The target was the bacterial divalent-cation tolerance protein CutA.

Target sequence: MNKNHHLAVYCTCPDENTAEGMAQTLVEEGLSACINIVPTVKSVYRWQGKTEAAAESLMIIKIAISNYEKIEQRIVELHPYELPEVIGVPIIAGLEPYLAWLTQPEKES

Starting minibinder sequence: GRVIKPVEIVSVRREGRAAIYTIRINGTELDVALSSIFYLFDPESGEFYRAHIRRVDDEVLLEVVGDVDESKVRAVAAEDVPAVRAAALR

All structures and binding effects described here were predicted by computation, and none was measured.

## Candidate 1: R17M

The predicted effect of R17M was negative, and the starting design remained the parent sequence. Arg17, in a binder loop, had rested against the target's Tyr45 and Tyr81 and formed a salt bridge with its Glu56. With methionine there, the binder could not be placed on the target with confidence. Methionine offered a long, flexible chain but no charge, which suggested that the ion pair mattered.

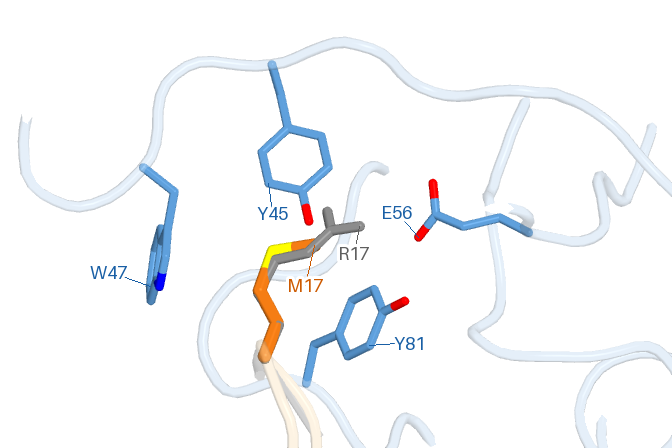
R17M, with the old side chain in gray, the new one in orange, and target residues Tyr45, Trp47, Glu56 and Tyr81 in blue. Dashes in these pictures mark polar contacts in a single prediction; the text follows the consensus of the predictions, so the two can differ.

## Candidate 2: S36Y

S36Y had a neutral predicted effect and was not kept. The binder's loop residue Ser36 had touched Asn17 and Thr18 of the target, whereas tyrosine touched only Asn17, and neighboring Ile37 lost its backbone hydrogen bond to that residue. Elsewhere, binder Arg17 gained hydrogen bonds to target Tyr45 and Tyr81, and binder Leu34 reached target Leu78. The gains and losses may have cancelled.

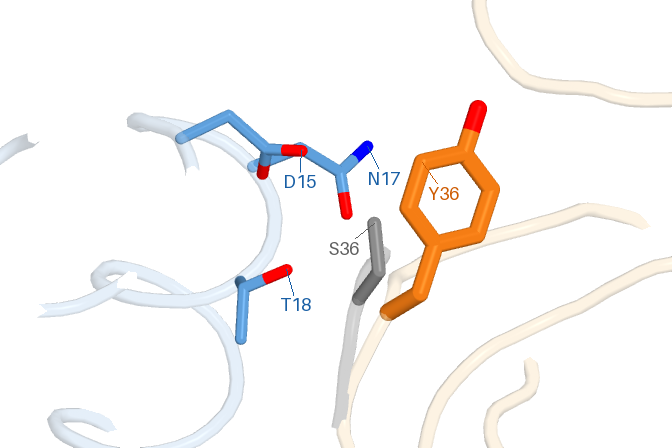
S36Y beside target residues Asp15, Asn17 and Thr18.

## Candidate 3: R50M

For R50M the predicted effect was neutral, so the parent sequence stood. From the binder's sixth strand, Arg50 had lain against target Gln24, hydrogen-bonded to it and paired with target Glu28. Methionine only grazed Gln24. The arginine's contacts apparently added little, as can happen when water competes for polar groups.

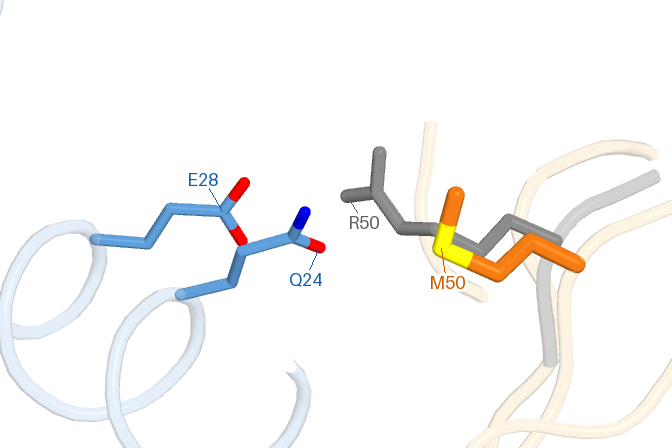
R50M with the target's Gln24 and Glu28.

## Candidate 4: R17L

R17L was discarded after a negative predicted effect. No reliable bound arrangement emerged to replace the one in which binder Arg17 met target Tyr45, Tyr81 and Glu56. Leucine could in principle lie against aromatic rings but, like methionine, had nothing to offer a carboxylate. Hydrophobicity alone seemed insufficient here.

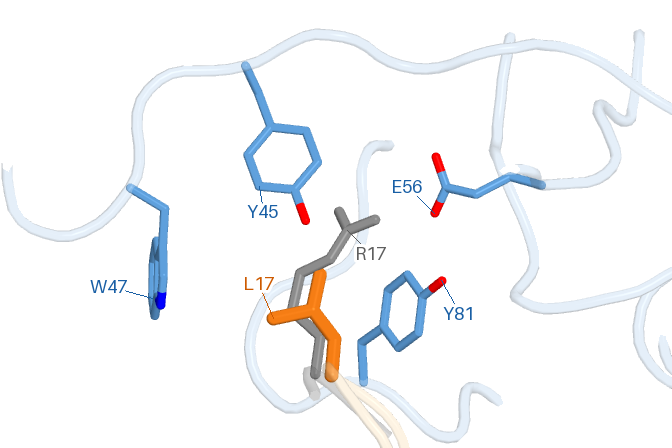
R17L among target residues Tyr45, Trp47, Glu56 and Tyr81.

## Candidate 5: E79S

The substitution E79S was neutral in its predicted effect and was not carried forward. Glu79, in the binder's first helix, had only brushed target Asn17, and serine made no lasting contact with the target. The position was probably too peripheral for its charge or length to count.

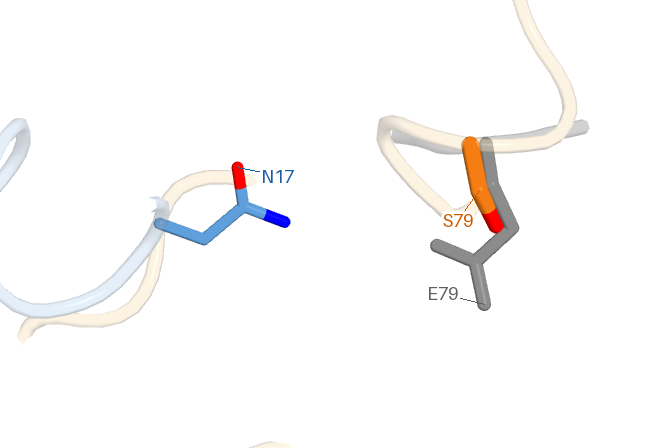
E79S near the target's Asn17.

## Candidate 6: A33E

With A33E the predicted effect was negative, and the parent sequence was retained. Ala33, in a binder loop, had sat against target Pro80, while the glutamate variant yielded no trustworthy model of the complex. A carboxylate may have been costly to desolvate beside the proline ring, or repelled by the target's nearby Asp15.

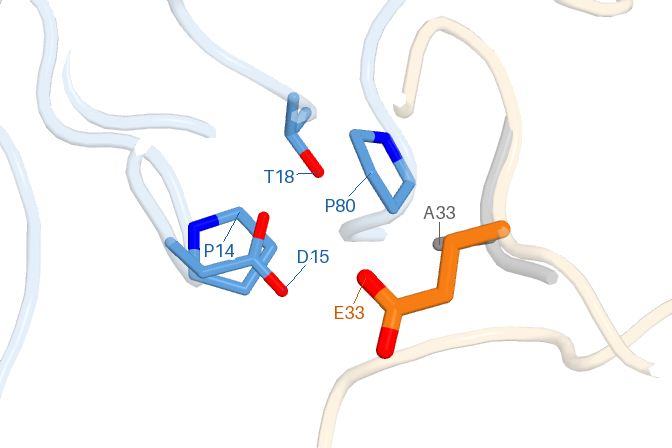
A33E with target residues Pro14, Asp15, Thr18 and Pro80.

## Candidate 7: R17F

R17F had a strongly negative predicted effect and was rejected. The binder's position became uncertain, leaving no contacts to compare with those of Arg17 at target Tyr45, Tyr81 and Glu56. Phenylalanine lacked the charge, as methionine and leucine had, and its rigid ring may have been harder still to accommodate.

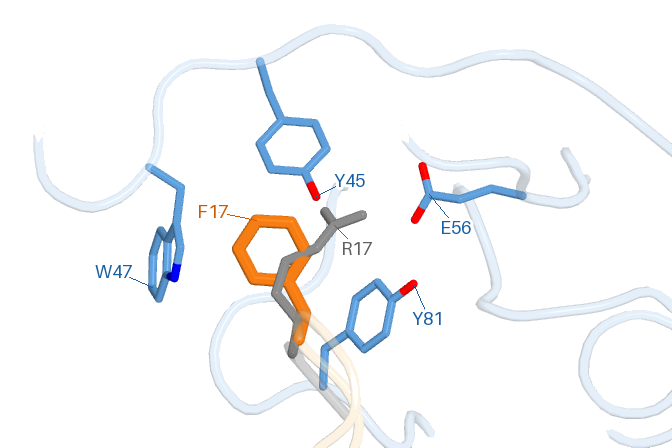
R17F alongside Tyr45, Trp47, Glu56 and Tyr81 of the target.

## Candidate 8: A33Y

A33Y had a strongly positive predicted effect, and this candidate became the parent sequence. Where alanine had reached only target Pro80, tyrosine kept that contact and extended to Pro14 and Asp15. Proline rings are good partners for aromatic faces, and the gain plausibly came from one broad side chain spanning two separate target loops. It also avoided the charge that glutamate had brought to this position.

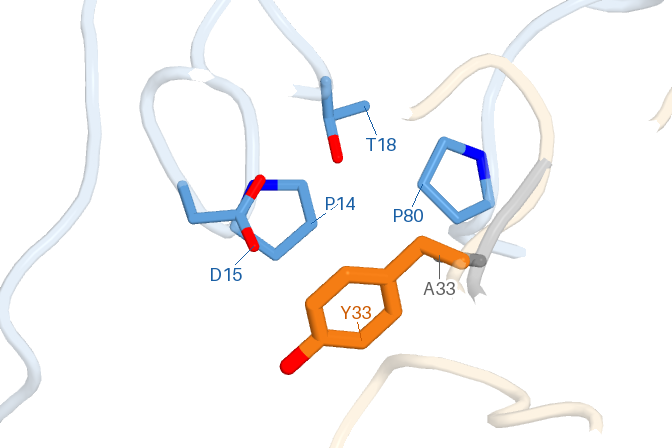
A33Y alongside Pro14, Asp15, Thr18 and Pro80 of the target.

## Candidate 9: L34M

The predicted effect of L34M was positive, and it joined A33Y in the parent sequence. Leucine at this binder loop position had leaned on target Pro80, whereas methionine settled against Leu78. Farther off, binder Arg17 gained a hydrogen bond to target Tyr45 and a backbone hydrogen bond with Glu82. At target Glu28, binder Arg2 gained packing while binder Arg50 lost its salt bridge. The unbranched methionine may have let the binder seat more comfortably, although the local and distant changes could not be weighed separately.

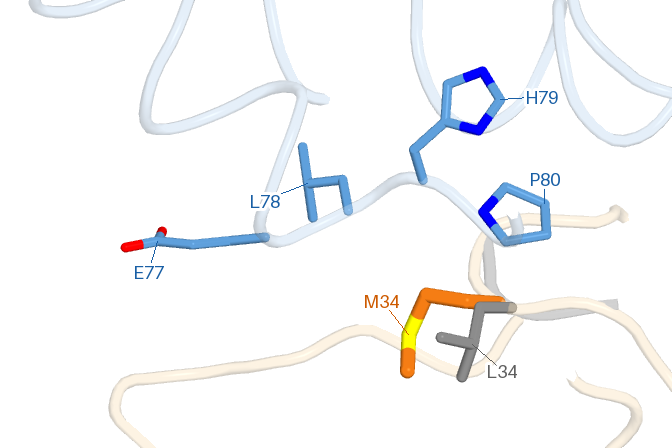
L34M beside target residues Glu77, Leu78, His79 and Pro80.

## Candidate 10: I4V

I4V gave a neutral predicted effect and was left behind. Neither isoleucine nor valine at this site in the binder's first strand engaged the target persistently, so the loss of one methylene group presumably left the interface undisturbed.

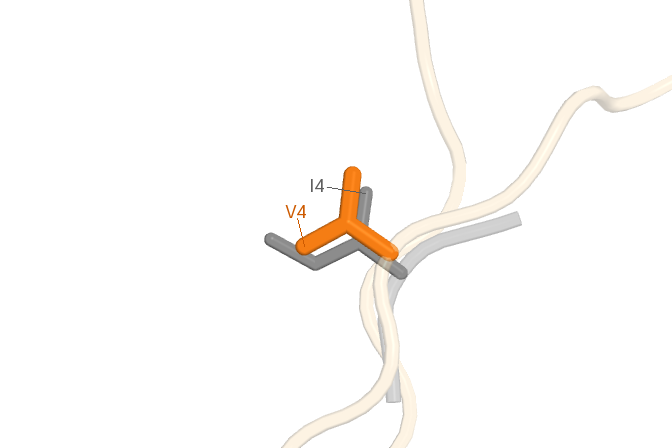
I4V, with no target residue close enough to be drawn.

## Candidate 11: I37Q

A negative predicted effect followed from I37Q, and isoleucine stayed. The binder's loop residue Ile37 had contacted target Asn17, Glu20 and Gly21, with a hydrogen bond between its backbone and that of Asn17. Glutamine preserved the bond and the contacts with Glu20 and Gly21, but both it and binder Ser36 ceased to pack against Asn17. A branched, nonpolar side chain probably fitted better over the helix surface left open by the target's glycine.

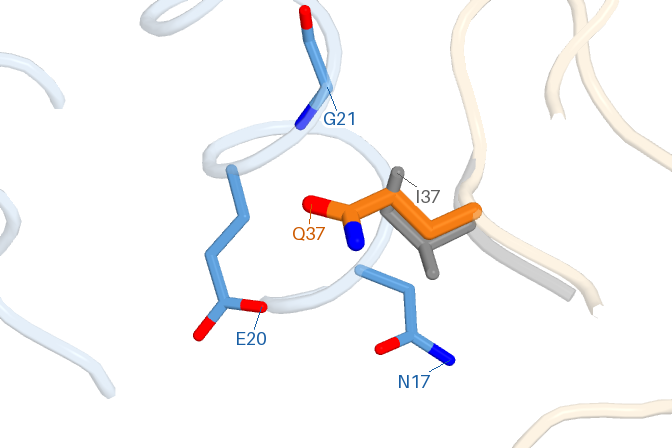
I37Q with the target's Asn17, Glu20 and Gly21.

## Candidate 12: S35G

For S35G the predicted effect was strongly negative, leaving the parent sequence unchanged. Ser35, in the same binder loop, had nestled against target Met22 and hydrogen-bonded to the backbone of target Leu78. With glycine, no dependable complex was predicted. Removing the side chain took away the hydroxyl and probably loosened the loop, and either change could have accounted for the loss.

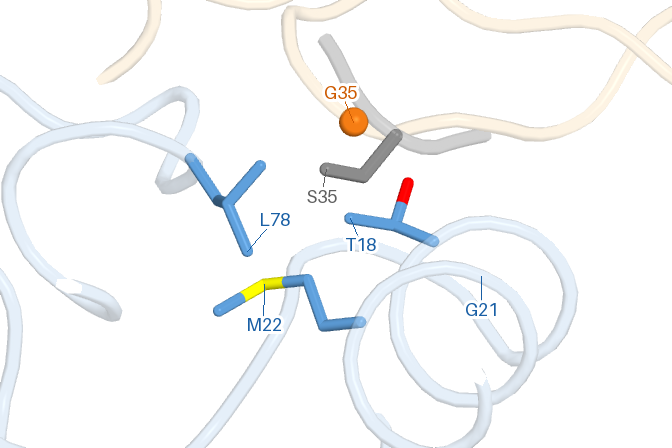
S35G among target residues Thr18, Gly21, Met22 and Leu78.

## Candidate 13: R17L

R17L, now made in the A33Y+L34M parent sequence, had a negative predicted effect and was dropped. This time the contacts could be compared. Binder Arg17 had packed against target Tyr45, Trp47 and Tyr81, hydrogen-bonded to both tyrosines, paired with Glu56 and shared a backbone hydrogen bond with Glu82. Leucine kept only the packing against Trp47 and Tyr81. A new hydrogen bond from binder His52 to target Thr25 did not make up the difference, supporting the inference that the site depended on arginine's polar interactions.

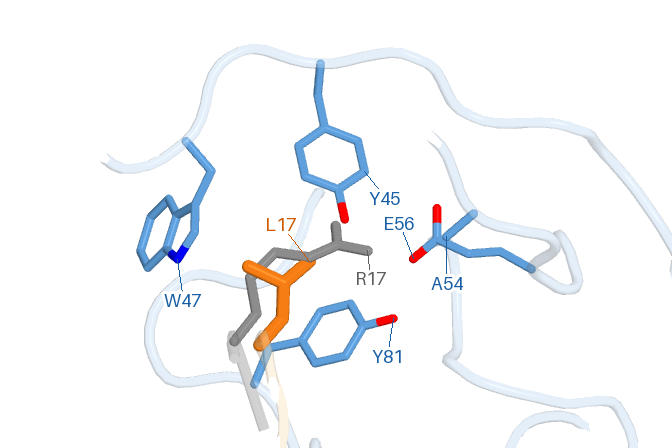
R17L with target residues Tyr45, Trp47, Ala54, Glu56 and Tyr81.

## Candidate 14: Y33F

The predicted effect of Y33F was neutral, and tyrosine was retained. Phenylalanine covered the same target residues, Pro14, Asp15 and Pro80, and the hydrogen bond between binder His52 and target Thr25 appeared again. Since the hydroxyl seemed dispensable, the aromatic ring was the likely source of the earlier gain.

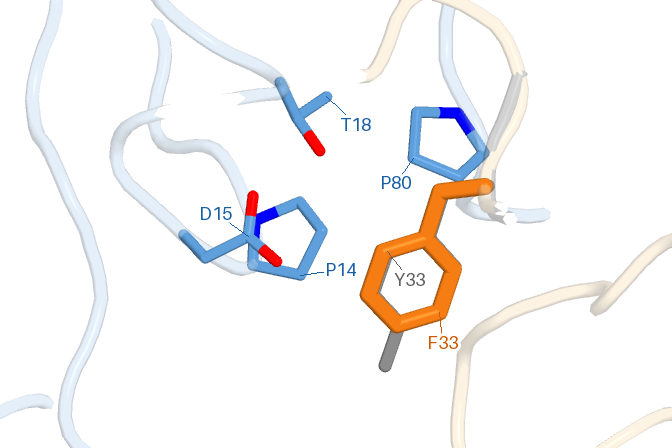
Y33F near the target's Pro14, Asp15, Thr18 and Pro80.

## Candidate 15: S36Q

S36Q produced a positive predicted effect and entered the parent sequence. Glutamine maintained serine's contacts with target Asn17 and Thr18 and added a hydrogen bond to Asp15. Its flexible amide apparently reached a partner that neither the short serine nor the bulky tyrosine had engaged. Binder His52 also bonded to target Thr25, but that bond had accompanied neutral and negative candidates too, making it a less persuasive explanation.

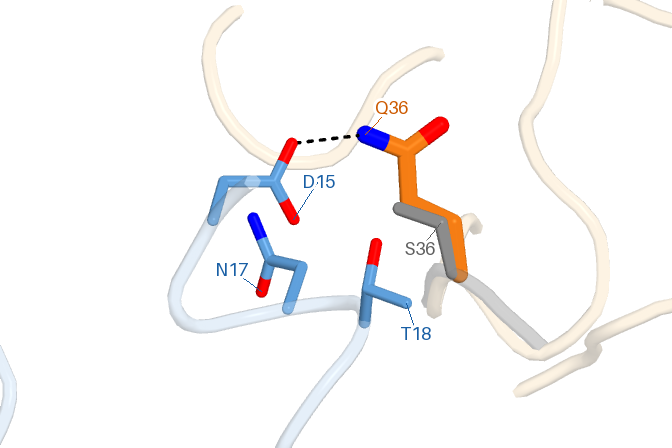
S36Q beside target residues Asp15, Asn17 and Thr18.

## Candidate 16: R2Q

With R2Q the predicted effect was neutral, and the substitution was not adopted. Arg2, in the binder's first strand, had formed a salt bridge with target Glu28, which glutamine replaced with a hydrogen bond. An uncharged donor seemed to serve about as well there.

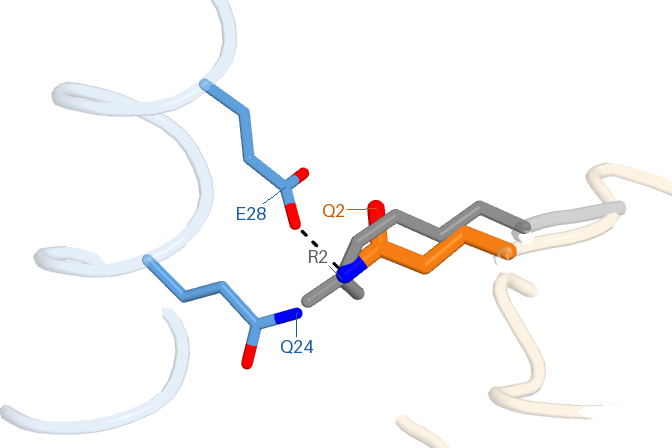
R2Q with Gln24 and Glu28 of the target.

## The resulting design

The best design carried A33Y+L34M+S36Q, and relative to the starting sequence the combined predicted effect was strongly positive. Its interface was modelled with confidence.

Final minibinder sequence: GRVIKPVEIVSVRREGRAAIYTIRINGTELDVYMSQIFYLFDPESGEFYRAHIRRVDDEVLLEVVGDVDESKVRAVAAEDVPAVRAAALR

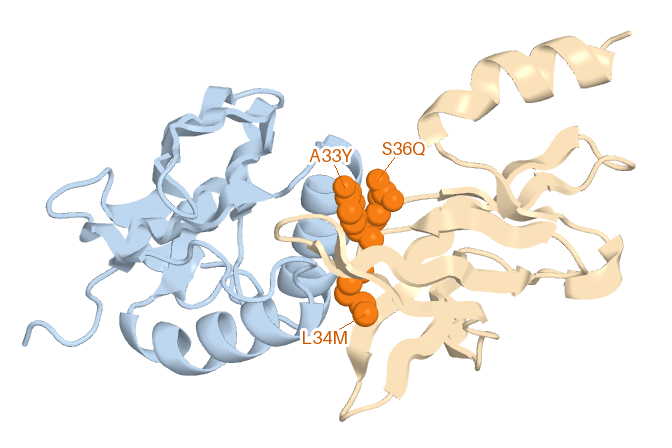
The whole final complex, with the target in pale blue, the binder in pale orange and the side chains of A33Y+L34M+S36Q as orange spheres.

## What the predictions favored

The predictions favored a binder that held CutA through two regions. One was the binder loop from position 33 to 37. It did best with an aromatic ring at 33 across target Pro14 and Pro80, methionine at 34 against Leu78, and serine at 35 bonded to the Leu78 backbone. Glutamine at 36, reaching target Asp15, and nonpolar isoleucine at 37, lying over Asn17, Glu20 and Gly21, completed the loop.

The other region centered on binder Arg17, whose long, positively charged side chain suited the target's combination of Tyr45, Tyr81 and Glu56. Nearby, binder Ala19 made a backbone hydrogen bond with target Pro80, though no substitution tested that position.

The changes to avoid, according to the predictions, were a hydrophobic replacement at binder position 17, glutamate at 33, glycine at 35 and glutamine at 37. Binder positions 2, 4, 50 and 79 each tolerated the one substitution tried. Salt bridges thus appeared unequal in worth: either arginine facing target Glu28 could be replaced singly with little predicted cost, whereas every replacement of the one that met Glu56 among the target's aromatic rings was disfavored.